# Nanobody design against a Coprobacillaceae phage head-tail adaptor

Target, the phage head-tail adaptor: MRLSALKNYPVYEPVIEKDGEGVTTEKWIKRKSMLLEIWPASGKLQAEMYGERLNYILNMILPKNKDDDFRPTEKWGVNVYNQSIDEPDYRIISMKEYNRHYLYELEKIIK

Starting nanobody (both chains numbered sequentially): DVQLQASGGGSVQAGGSLRLSCVASQNIVLDYVLGWYRQVPGSQRERVALIFEGFIDYAGSVEGRFTISRDNAKNSIYLQMNNLKPEDSAVYYCRASLDKDYWGQGTQVTVSS

Modelled complex:
């Protein structure tokens, strides 16, 4: 299972753009690859919260770096599985700060 | 480098219990993501339990039967495994992680029907 240890994943910041006709679109700007641990959500509390959507939820941990406070936040994207496509397949829907880590929940982006 | 030593494995009948221990070479229990993983030959390691700070998570297949805990004074983490099933048979590895993964050598658990 490729989601069982720390690995580098690309992280993307969302940008809202309007075209010449005023239509808003969301676009992704790749920021950098980050060392993250990602695993499927499966706990009872998450199952009660998400129901059938639980199959689309991942947990993610980012260790804090005291020399660099860069971190993704809610609405940012992560490319978890799409190695051949340089865009995110998951979006951050929650973030909680701990002393040495950030804990995130990700939800699959459905086209 | 952090060194981890896992122990406590063995053979038991289905329905039995085992307690795994993992001792770290230095005081890492409070600051690191700690966990237990298991692996059957020919398969990838799978997460069993994870603990850091105020957060604990279990794989669905073991929730309610296994309990991860820690003892900061002994630089140790534990996995209490109750109501064991044959499918729990594997080599169990402890893990500590902050900016790098550290793995123990593993301890074999064998559950016979």
């Amino acid at each position: 299972m490729r989601l069982s240890a720390l690995k580098n994943y690309p992280v993307y910041e969302p940008v809202i753009e309007k075209d010449g006709e005023g239509v808003t679109t969301e676009k992704w700007i790749k920021r950098k690859s980050m060392l993250l641990e990602i695993w499927p959500a499966s706990g009872k509390l998450q199952a009660e919260m998400y129901g059938e959507r639980l199959n689309y939820i991942l947990n993610m941990i980012l260790p804090k770096n005291k020399d660099d406070d860069f971190r993704p936040t809610e609405k940012w994207g992560v490319n978890v599985y799409n190695q051949s496509i340089d865009e995110p397949d998951y979006r951050i829907i929650s973030m909680k700060e701990y002393n040495r880590h950030y804990l995130y929940e990700l939800e699959k982006i459905i086209k | 480098d952090v060194q981890l030593q896992a122990s406590g494995g063995g053979s038991v009948q289905a329905g039995g219990s085992l307690r795994l221990s993992c001792v770290a070479s230095q005081n890492i229990v409070l600051d690191y993501v700690l966990g237990w993983y298991r692996q059957v030959p020919g398969s990838q390691r799978e997460r069993v339990a994870l603990i850091f700070e105020g957060f604990i998570d279990y794989a669905g297949s073991v929730e309610g039967r296994f309990t991860i805990s820690r003892d900061n004074a002994k630089n140790s983490i534990y996995l209490q495994m109750n109501n064991l099933k044959p499918e729990d048979s594997a080599v169990y590895y402890c893990r500590a992680s902050l900016d790098k993964d550290y793995w123990g050598q593993g301890t074999q658990v064998t559950v016979s029907s």

All structures and binding effects here are computed predictions, not experimental measurements.

## Round 1

The binder's aspartate 99 changes to phenylalanine, and the predicted verdict on binding is favorable. Asp99, in CDR3, only grazes target Leu6 and Leu35, whereas the ring packs against target Pro63, Lys64 and Asn65. Proline and the lysine's carbon chain probably offer nonpolar surface that a short acid cannot use. Framework Glu63 of the binder also meets target Lys44. This variant becomes the working design.

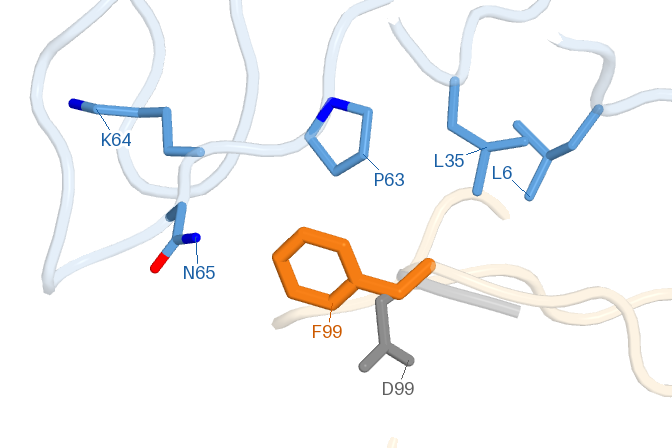
Aspartate 99 to phenylalanine near target Pro63, Lys64 and Asn65, with the old side chain gray, the new one orange and target residues blue. The close-ups each come from a single predicted structure, whose polar contacts are dashed; the description keeps to bonds found in a majority of the models.

## Round 2

Given tyrosine 32 to serine, aspartate 57 to histidine and leucine 98 to proline, predicted binding drops sharply. In the working design, Tyr32 brushes target His101, Asp57 hydrogen-bonds to target Trp39, and Leu98 rests on target Arg100. The variant cannot be placed reliably, so its contacts are unknown. Losing the hydrogen bond or constraining CDR3 with proline could each contribute. The swaps are dropped.

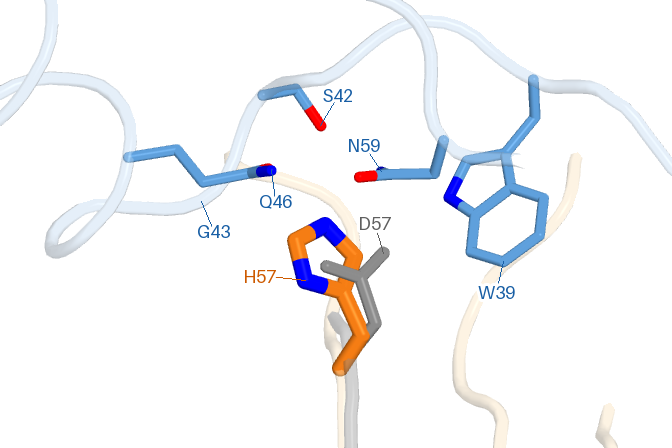
Aspartate 57 to histidine near target Trp39 and Asn59, overlaid on the working design's pose.

## Round 3

Following aspartate 31 to glutamate, phenylalanine 55 to leucine and leucine 98 to glutamate, the binder is expected to bind far less tightly. Asp31 forms a salt bridge with target Arg100, Leu98 packs on that same arginine, and Phe55 lies against target Trp39 and Leu103. No dependable complex emerges, despite the added negative charge near the arginine. Lost nonpolar packing may be responsible, and none of the swaps is kept.

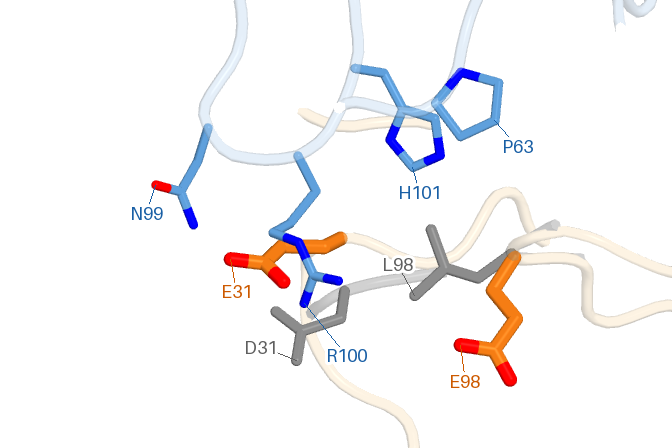
Aspartate 31 and leucine 98, each to glutamate, near target Asn99 and Arg100, overlaid on the working design's pose.

## Round 4

With tyrosine 32 to serine, phenylalanine 52 to leucine and phenylalanine 55 to leucine, the variant is predicted to perform far worse than the working design. The CDR2 phenylalanines together cover target Trp39, Ile61, Tyr98, His101 and Leu103. The variant's binding position is uncertain. Removing several rings at once may leave too little packing, but no single swap can be blamed. The working design stands.

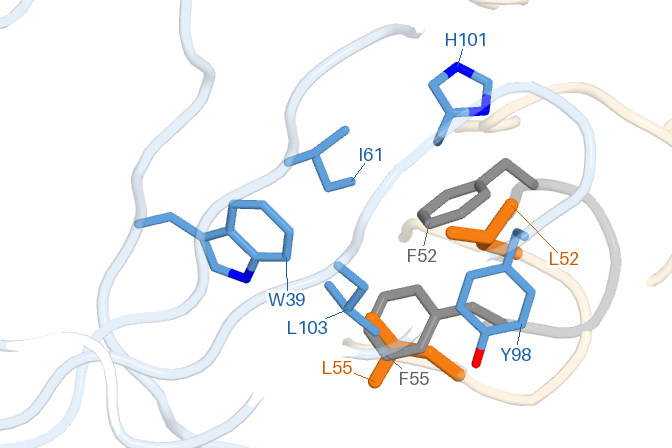
Phenylalanines 52 and 55, each to leucine, near target Trp39, Ile61, Tyr98 and Leu103.

## Round 5

For tyrosine 32 to histidine, leucine 98 to tyrosine and aspartate 101 to serine, the computed verdict is neutral. The binder's Tyr98 extends its packing from target Arg100 to Pro63 and His101, and hydrogen-bonds to the Lys64 backbone. Ser101 gives up the aspartate's hydrogen bonds to target Ser4 and the Ala5 backbone, while His32 remains peripheral. Gains and losses may cancel, and the swaps are not adopted.

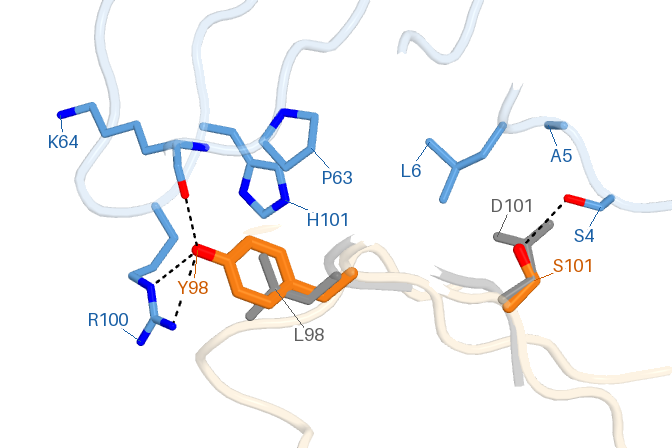
Leucine 98 to tyrosine and aspartate 101 to serine, near target Ser4, Ala5, Pro63 and Arg100.

## Round 6

Given aspartate 31 to asparagine, leucine 50 to tryptophan and lysine 100 to valine, modelled binding falls steeply. Asparagine lacks the charge for a salt bridge with target Arg100, and tryptophan may crowd the spot where Leu50 meets target Trp39 and Ile61. Lys100 has only marginal contact with target Leu6. Without a trustworthy pose, these remain guesses. The swaps are discarded.

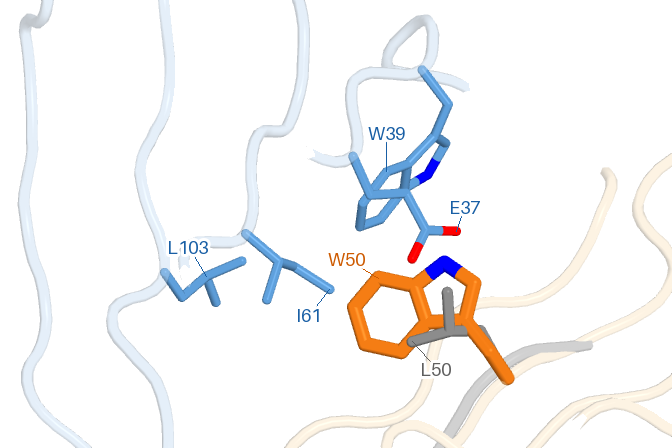
Leucine 50 to tryptophan near target Trp39 and Ile61, overlaid on the working design's pose.

## Round 7

Following leucine 50 to threonine, the binder is predicted to bind far less tightly. This lone CDR2 swap is enough to leave the model without a reliable complex. Threonine is shorter and more polar, so it probably cannot fill the nonpolar space against target Trp39 and Ile61. Leu50 stays.

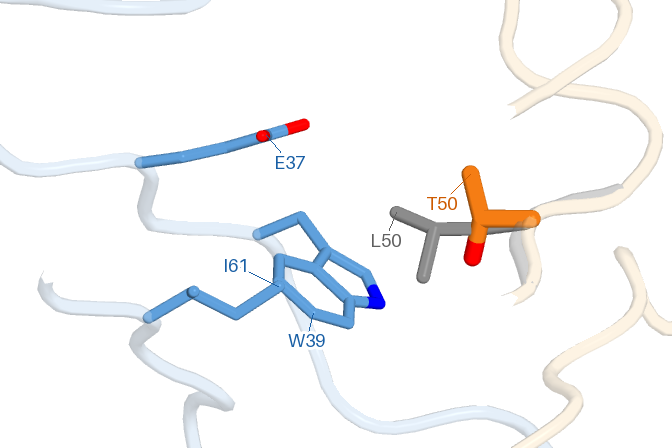
Leucine 50 to threonine near target Trp39 and Ile61, overlaid on the working design's pose.

## Round 8

With aspartate 31 to glutamine, valine 33 to serine and aspartate 101 to leucine, predicted performance is worse than the working design's. Gln31 trades the salt bridge with target Arg100 for a hydrogen bond. Ser33 hardly reaches target Ile61 and His101, where valine packs. Leu101 lies against target Ala5 and Leu6 but loses the aspartate's hydrogen bonds. New contacts from binder Glu53 and Leu98 apparently do not compensate, and the swaps are dropped.

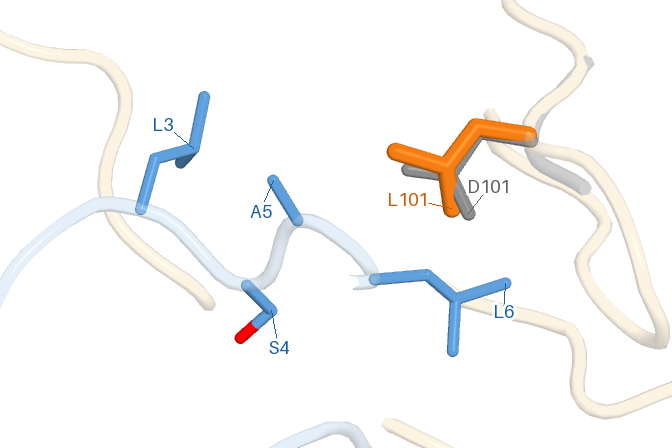
Aspartate 101 to leucine near target Ser4, Ala5 and Leu6.

## Round 9

Looking at phenylalanine 52 to leucine, glycine 54 to aspartate and phenylalanine 55 to tyrosine, the predicted verdict is favorable. Where glycine barely meets target Tyr98, Asp54 hydrogen-bonds to it and forms a salt bridge with target Lys96. Leu52 keeps target Ile61, Tyr98 and His101 but loses Leu103, which Tyr55 still covers along with Trp39.

Binder Asp31 gains hydrogen bonds to target Asn99 and His101, while binder Glu53 loses some contact with Asn99 and Arg100. The Asp54 contacts are a plausible source of the gain, though the swap is not tested alone. All three carry into the new working design.

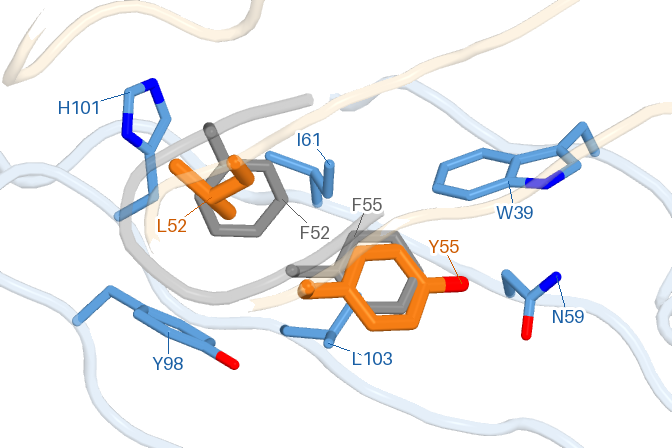
Phenylalanine 52 to leucine and phenylalanine 55 to tyrosine, near target Trp39, Ile61, Tyr98 and Leu103.

## Round 10

Given valine 33 to lysine, predicted binding drops. Lys33, in CDR1, forms a salt bridge with target Glu37 and still touches Ile61, but leaves His101. Binder Asp31 loses its backbone hydrogen bond to target His101, and Leu50 comes off target Ile61. The long, charged side chain seems to cost more in fit than its salt bridge returns. Val33 stays.

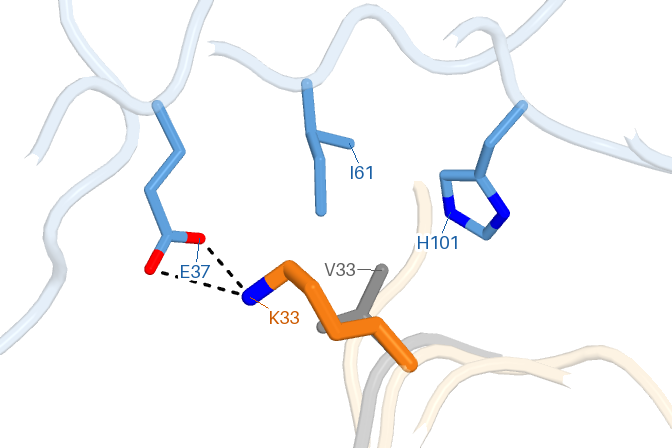
Valine 33 to lysine near target Glu37, Ile61 and His101.

## Round 11

Following serine 97 to arginine, the binder is expected to bind less tightly. The serine only skims the target, whereas Arg97 packs on target Leu6 and forms a salt bridge with Glu37. Binder Tyr58 gains a backbone hydrogen bond to target Ser42, but Leu50 again loses target Ile61. Binder Arg95 already pairs with that glutamate, so another bulky cation may add little while disturbing the packing. The swap is not kept.

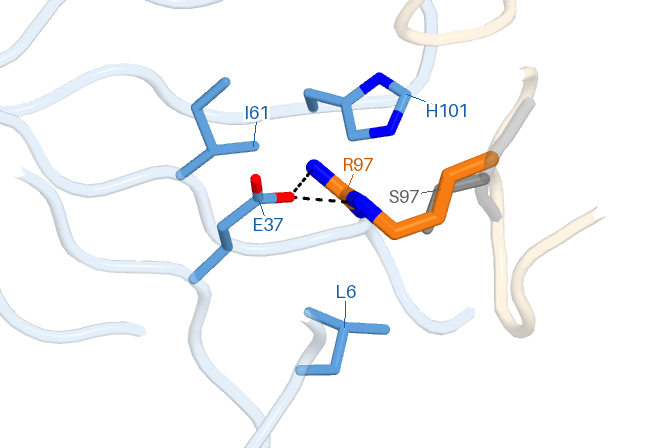
Serine 97 to arginine near target Leu6 and Glu37.

## Round 12

With valine 33 to leucine, lysine 100 to glutamine and aspartate 101 to glutamate, the variant is modelled as on a par with the working design. Leu33 keeps target Ile61 but not His101, Gln100 stays peripheral, and Glu101 loses the hydrogen bonds to target Ser4 and Ala5. Binder Leu50 and Asp57 also lose packing. New hydrogen bonds from binder Arg47 to target Ser42 and binder Ser97 to target Glu37 may offset this. The working design is unchanged.

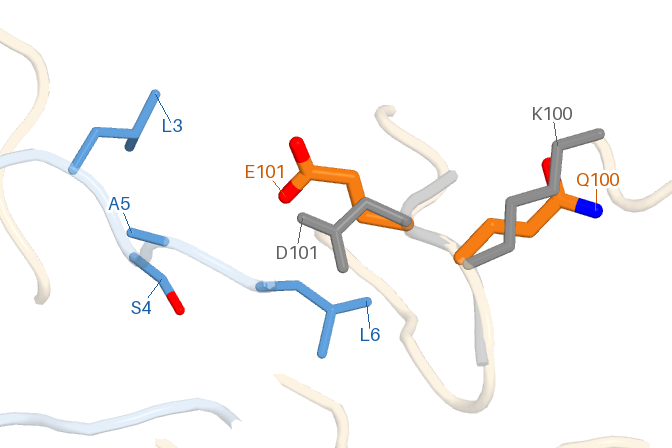
Aspartate 101 to glutamate and lysine 100 to glutamine, near target Ser4, Ala5 and Leu6.

## Round 13

For aspartate 31 to tryptophan, aspartate 54 to asparagine and tyrosine 55 to phenylalanine, the predicted verdict is neutral. Trp31 packs on target Asn99 and Arg100 in place of the aspartate's hydrogen bonds. Asn54 keeps the bond to target Tyr98 without the Lys96 salt bridge, and Phe55 packs as tyrosine does. That salt bridge therefore seems dispensable here, perhaps because the tryptophan compensates. The swaps are not adopted.

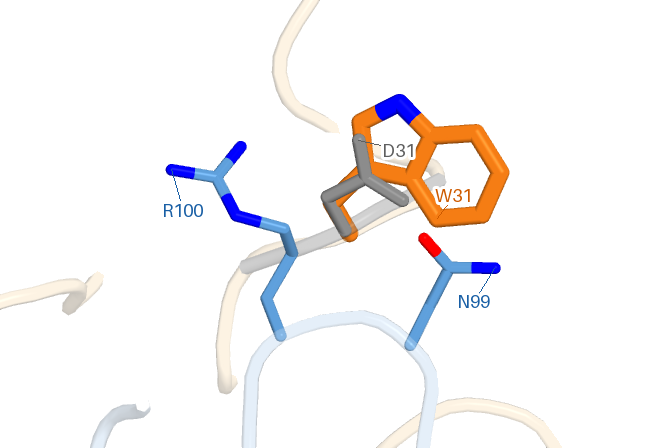
Aspartate 31 to tryptophan near target Asn99 and Arg100.

## Round 14

Given tyrosine 32 to arginine, leucine 50 to phenylalanine and aspartate 101 to leucine, computed binding drops sharply. Arg32 brings positive charge up against target Arg100, and Leu101 loses the hydrogen bonds to target Ser4 and Ala5. Phe50 still contacts target Trp39 and Ile61, but binder Tyr55 and Asp57 no longer pack on that tryptophan. Repulsion and crowding may both contribute. The swaps are discarded.

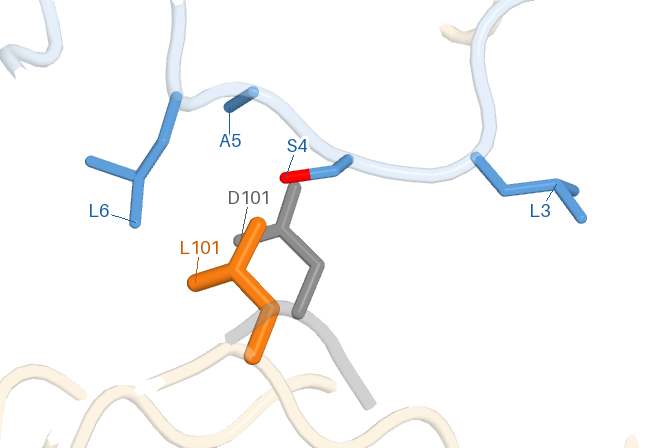
Aspartate 101 to leucine near target Leu3, Ser4 and Ala5.

## Round 15

Following tyrosine 55 to isoleucine, aspartate 57 to glutamine and phenylalanine 99 to isoleucine, the binder is predicted to bind far less tightly. Ile55 loses target Trp39, lying against Tyr98 and Leu103, and Ile99 retains only target Pro63. Gln57 keeps its hold on target Trp39 and adds a hydrogen bond to Asn59, but binder Leu50 and Leu52 lose packing and Asp54 loses its salt bridge. Branched side chains seem unable to cover what the flat rings do. The working design stands.

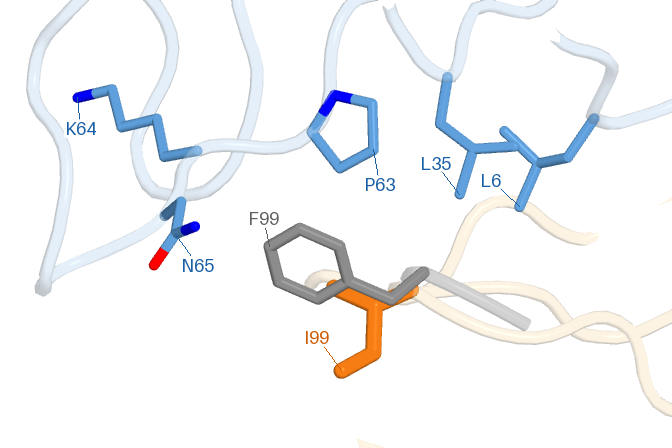
Phenylalanine 99 to isoleucine near target Pro63, Lys64 and Asn65.

## Round 16

With tyrosine 32 to asparagine, leucine 52 to isoleucine and aspartate 101 to threonine, predicted performance falls far below the working design's. Ile52 keeps target Ile61 but trades Tyr98 and His101 for Trp39. Thr101 makes no lasting target contact, and Asn32 remains marginal. Binder Glu53 gains hydrogen bonds, but Leu50 loses target Ile61 and Asp54 loses target Lys96, suggesting that CDR2 sits differently. The swaps are dropped.

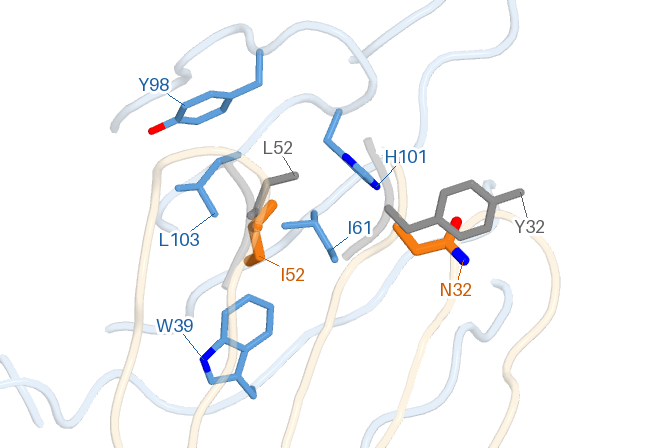
Leucine 52 to isoleucine and tyrosine 32 to asparagine, near target Trp39, Ile61, Tyr98 and His101.

## The resulting design

The best design overall comes from round 9 and carries Leu52, Asp54, Tyr55 and Phe99. It is predicted to bind far better than the start, with a confidently modelled interface.

Final sequence: DVQLQASGGGSVQAGGSLRLSCVASQNIVLDYVLGWYRQVPGSQRERVALILEDYIDYAGSVEGRFTISRDNAKNSIYLQMNNLKPEDSAVYYCRASLFKDYWGQGTQVTVSS

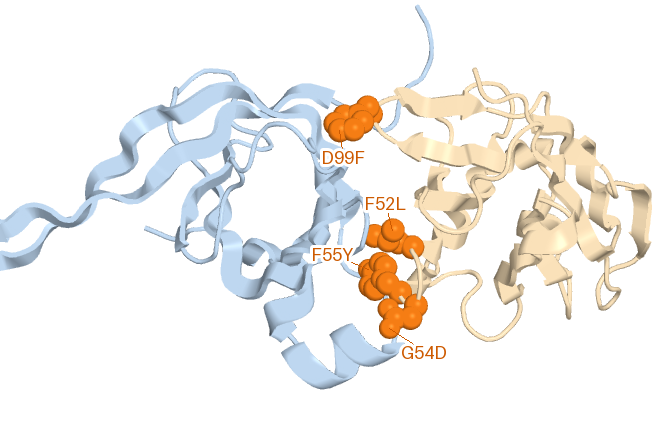
The final complex, with the target pale blue, the binder pale orange and side chains that differ from the start as orange spheres.

## What this target wants

The predictions favor close nonpolar packing around target Trp39, Ile61 and Leu103. In the binder, that means leucine at 50, a compact hydrophobic residue at 33, leucine or phenylalanine at 52, and an aromatic ring at 55. Phenylalanine at 99, against target Pro63 to Asn65, is the only gain traced to a single swap.

Polar contacts surround this core: binder Asp54 with target Lys96 and Tyr98, Asp57 with Trp39, Tyr37 and Arg95 with Glu37, Asp31 with Asn99 to His101, and Asp101 with Ser4 and Ala5. Positions 31, 54 and 101 tolerate some alternatives when swapped in combination.

The predictions argue against replacing Leu50 and against adding long cations at 33 or 97, even when they form a salt bridge. Variants with a nonaromatic residue at 32 or 55 also fare poorly, though always alongside other swaps, and Tyr32's slight target contact does not explain its apparent importance.